Swaps in a Minibinder Against a DUF2147 Protein

The target is a DUF2147 domain-containing protein from Spirosomataceae.

Target sequence: MIALLLSGLSILTSFTSTAVENRIVGIWQSVDNDLRVEMYAHNGQYNGRLAWFLCADDDPPMAAQLDTENPNPALRSRPWLGMNIVEQLTYTGHDEWSGGKVYDPNSGHTFEATVRLTNPDRLIVRGFWKTPLFGRNMQFHRIAPGEKQPGELSAKK

Starting binder: MSVFEEVAEKLEEILDEFEEVRKTTDAEAALAWFYSKVDRVFDEYAGESSELNRIFDEFYDEMFEHADLDVDALAAFLKRQVKKAIRKAREEA

All structures and binding effects here are computed estimates that would need confirming by experiment.

Q: Could you help me check whether the D39Q version is predicted to be a better binder than the starting design?

A: No, it is predicted to be poorer. Asp39, in the binder's second helix, forms a salt bridge with target Arg126. Glutamine hydrogen-bonds to that arginine and the target's Gly135 backbone, but apparently cannot replace the charge pairing. Binder Asp43 also loses a hydrogen bond to target Gln139.

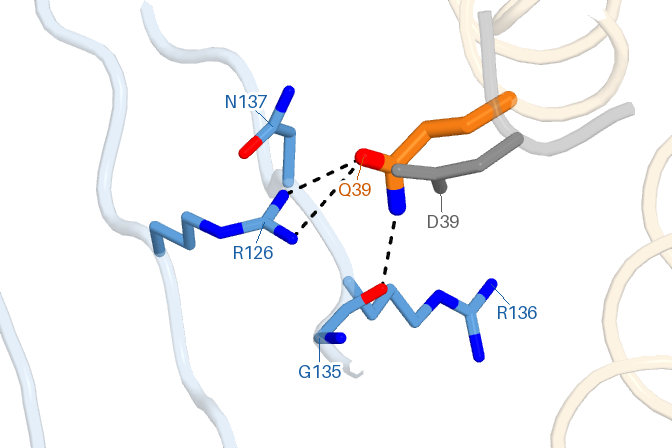
D39Q is shown with the old side chain gray, the new one orange, and target Arg126, Gly135, Arg136 and Asn137 blue. These views use one predicted model apiece and draw its polar contacts as dashes; the text counts only contacts that most of the models share.

Q: Is the binder expected to bind better with Y35K?

A: No, worse. In helix 2, binder Tyr35 rests against target Leu133 and Phe134 and hydrogen-bonds to the Gly135 backbone. Lysine still bonds to the target's backbone but loses Phe134 and brings positive charge near target Arg126. Repulsion may explain why binder Asp39 loses its salt bridge there.

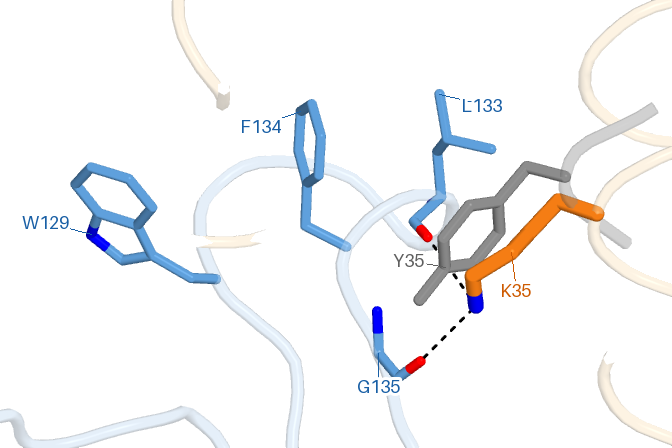
Y35K is shown with target Trp129, Leu133, Phe134 and Gly135.

Q: If Y60F were made, would you expect a stronger or weaker binder?

A: Neither; predicted binding is comparable. Binder Tyr60, in helix 3, lies against target Arg136. Phenylalanine also reaches target Phe111, Trp129 and Gly135, while binder Asp43 loses a hydrogen bond to target Gln139. The broader contact brings no clear gain, so tyrosine stays.

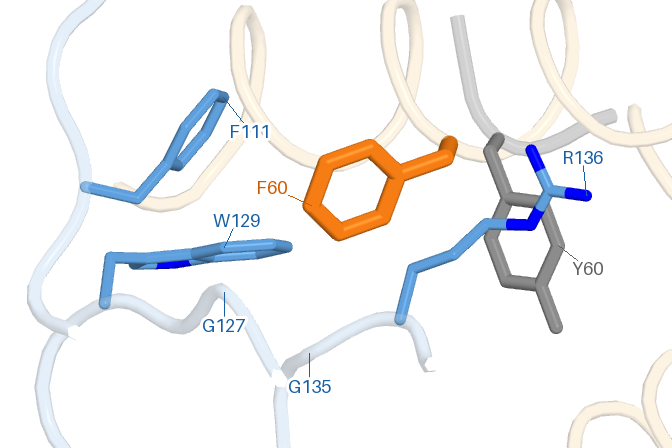
Y60F is shown with target Phe111, Trp129, Gly135 and Arg136.

Q: Is the A67I variant predicted to bind the target worse?

A: No, better. Ala67, in a binder loop, touches target Trp129. Isoleucine keeps that contact and extends to target Phe134, so its larger nonpolar side chain probably covers this aromatic patch more fully. The swap is carried forward.

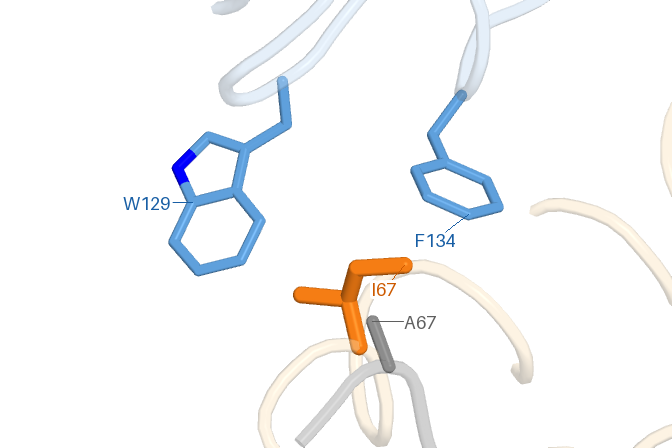
A67I is shown with target Trp129 and Phe134.

Q: Rank F56E against the best design so far: which is predicted to bind more strongly?

A: The variant appears stronger in the prediction, and the swap is kept. At binder position 56, in helix 3, both phenylalanine and glutamate only graze target Arg136. A negative charge near arginine might help, but the contacts do not explain the gain.

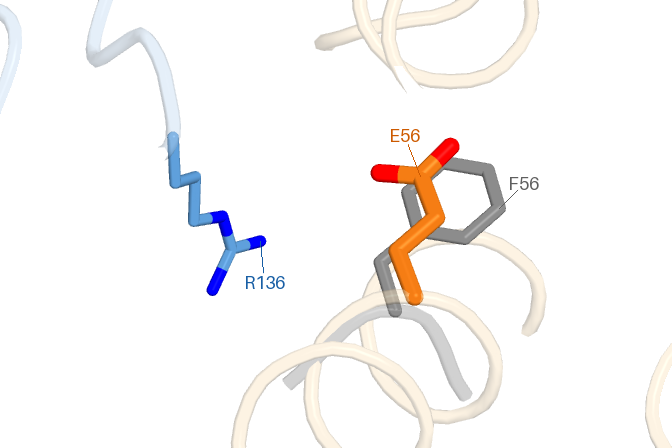
F56E is shown with target Arg136.

Q: Could you check whether the F64P version is modelled as a better binder than the best design so far?

A: No, it is modelled as poorer. Binder Phe64, in helix 3, sits against target His109, Phe111 and Trp129, and proline loses the histidine contact. Proline also lacks the backbone hydrogen that helps hold a helix together, so strain is a plausible cause.

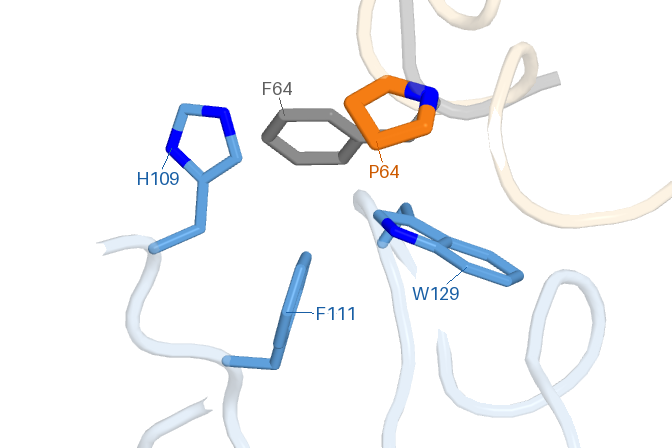
F64P is shown with target His109, Phe111 and Trp129.

Q: Does predicted binding improve with S50N?

A: No, it is about the same. Binder Ser50, in helix 3, has no lasting contact with the target. Asparagine touches target Lys156, and binder Glu65 gains a hydrogen bond to target His109. These additions seem to count for little, and the swap is not kept.

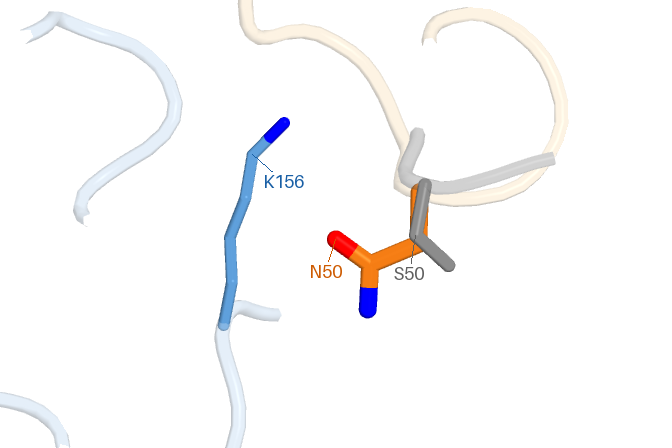
S50N is shown with target Lys156.

Q: With F64K, would you expect a stronger or weaker binder?

A: Far weaker, by the prediction. Lysine still touches target Phe111 and Trp129 and forms a salt bridge with target Asp104, but loses His109. Binder Met63 also parts from target Phe134. Placing a charge against aromatic rings, away from water, probably costs more than the bridge repays.

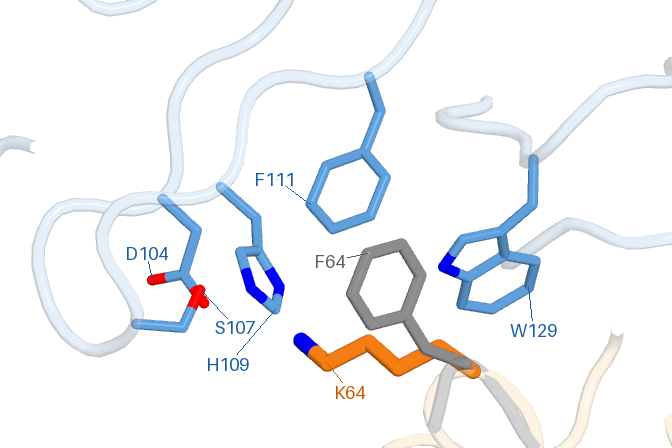
F64K is shown with target Asp104, His109, Phe111 and Trp129.

Q: Is the F64V variant expected to bind worse?

A: No, about equally, and phenylalanine stays. Valine touches only target Phe111, and binder Met63 again loses target Phe134. Since these losses are tolerated, this trial suggests that proline and lysine suffer more from their backbone geometry and charge, respectively, than from missing contacts.

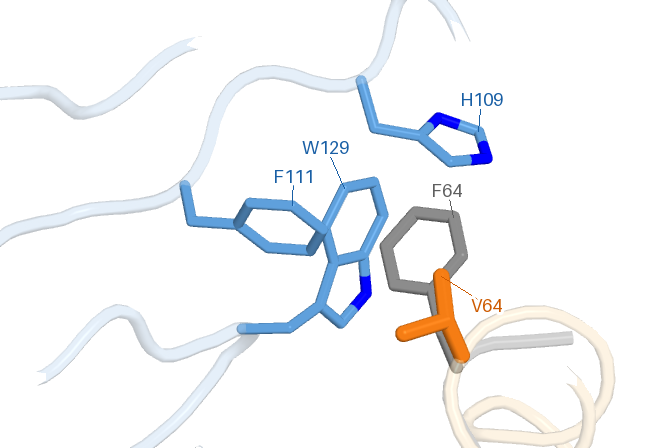
F64V is shown with target His109, Phe111 and Trp129.

Q: Between G47A and the best design so far, which has the stronger computed binding?

A: The best design so far. Gly47, in a binder loop, hydrogen-bonds through its backbone to target Asp32. Alanine trades that bond for contact with target Val31. Glycine's flexibility may let the loop take the shape the bond requires.

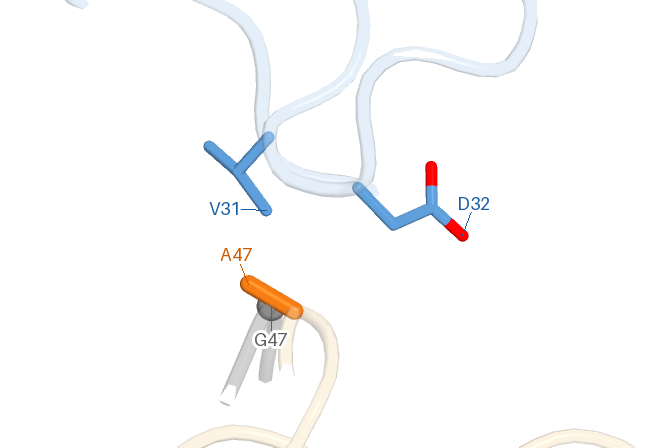
G47A is shown with target Val31 and Asp32.

Q: Can you check whether the S50Q version is predicted to be the better binder?

A: No, it is predicted to be on par, so serine stays. Glutamine reaches target Lys157, whereas binder Ser50 has no stable partner. Like asparagine, it meets the end of the target chain, which may be too mobile to offer much grip.

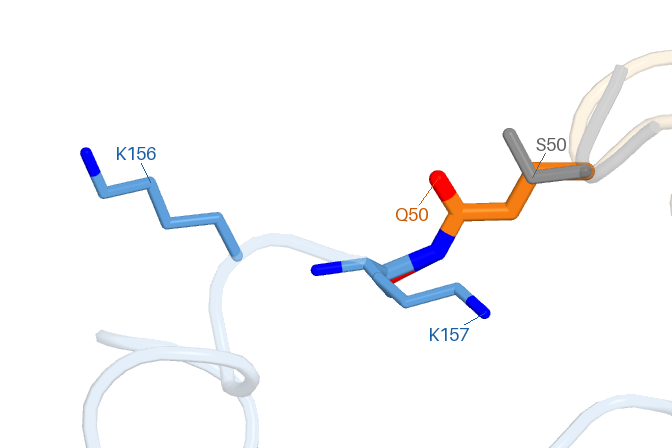
S50Q is shown with target Lys156 and Lys157.

Q: Is the binder predicted to bind better with N53K?

A: Yes, better, and the swap is carried forward. Binder Asn53, in helix 3, only brushes target Asp32 and Arg136 in the best design so far. Lysine lies against Asp32 and forms a salt bridge with target Asp34. Attraction to this acidic loop appears to outweigh the nearby positive charge of Arg136.

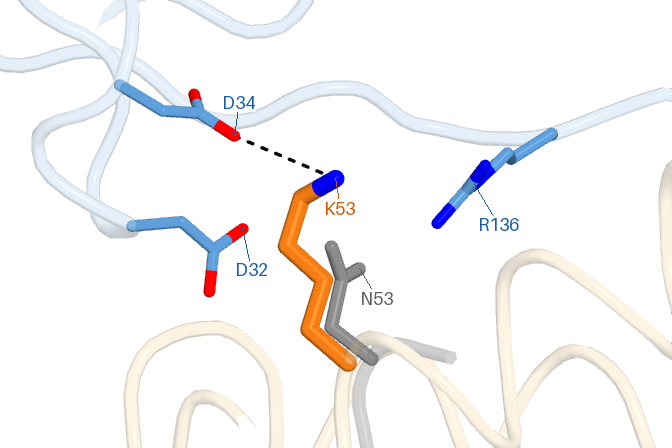
N53K is shown with target Asp32, Asp34 and Arg136.

Q: If Y35T were made, would the modelled binding be stronger or weaker?

A: Weaker. Threonine scarcely reaches target Leu133 and loses tyrosine's contacts with target Phe134 and Gly135, probably because it is too short. New contacts elsewhere, including a salt bridge from binder Glu56 to target Arg136, do not make up the difference.

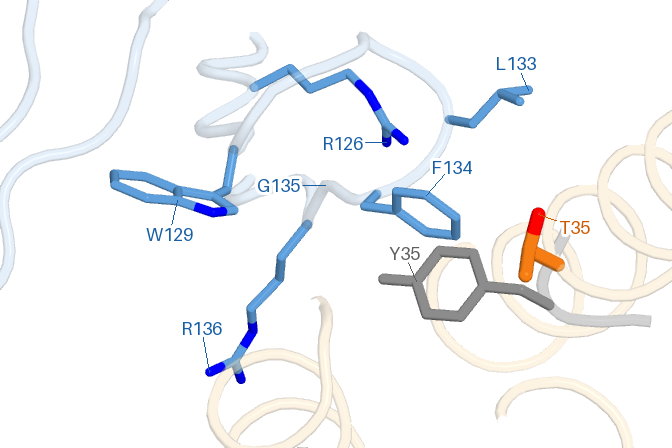
Y35T is shown with target Leu133, Phe134, Gly135 and Arg136.

Q: Is the Y35D variant predicted to bind worse?

A: Yes, far worse. Aspartate touches target Phe134 but gives up Leu133 and the bond to the Gly135 backbone, although binder Glu56 again pairs with target Arg136. A short, charged side chain likely suits this nonpolar patch especially poorly.

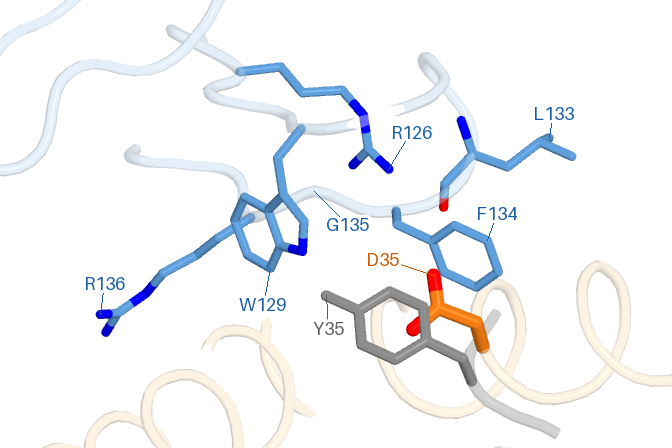
Y35D is shown with target Leu133, Phe134, Gly135 and Arg136.

Q: Rank D43S against the best design so far: which is expected to bind more strongly?

A: Neither; the predictions look equivalent, so aspartate stays. Binder Asp43, in helix 2, hydrogen-bonds to target Asn137 and Gln139 and rests against the former. Serine keeps a bond to Asn137 and the backbone bond to Gln139, which appear to suffice.

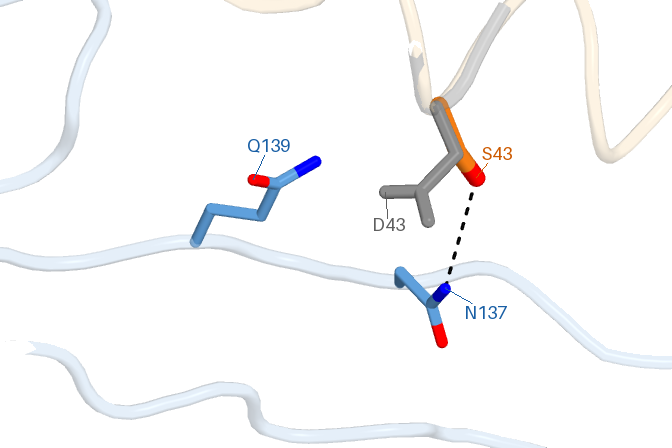
D43S is shown with target Asn137 and Gln139.

The best design overall carries A67I+F56E+N53K. It is predicted to bind far better than the start, and its interface is modelled with confidence.

Final binder: MSVFEEVAEKLEEILDEFEEVRKTTDAEAALAWFYSKVDRVFDEYAGESSELKRIEDEFYDEMFEHIDLDVDALAAFLKRQVKKAIRKAREEA

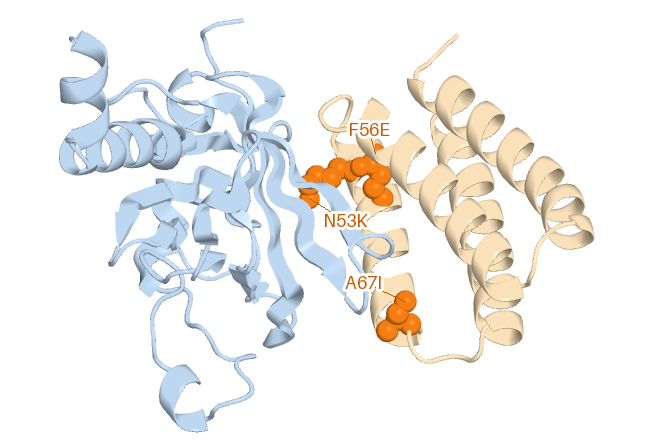
The final complex shows the target in pale blue and the binder in pale orange, with side chains that differ from the start as orange spheres.

The predictions favor a binder that meets the target's Phe111, Trp129, Leu133 and Phe134 with uncharged, largely nonpolar side chains. That means tyrosine at binder position 35, supplying both a ring and a hydrogen bond, phenylalanine or valine at 64, and isoleucine over alanine at 67.

Around this patch they favor complementary charges: binder Asp39 facing target Arg126, and binder Lys53 facing target Asp34. Binder Glu56 is favored for unclear reasons. Binder Asp57, Met63 and Asp68 meet target Arg136, Phe134 and Lys130, respectively, though no trial tests them. Binder positions 43, 50 and 60 tolerate the swaps tried.

The predictions argue against a charge at binder position 35 or a short side chain there, lysine or proline at 64, neutralizing Asp39, and replacing Gly47 with alanine.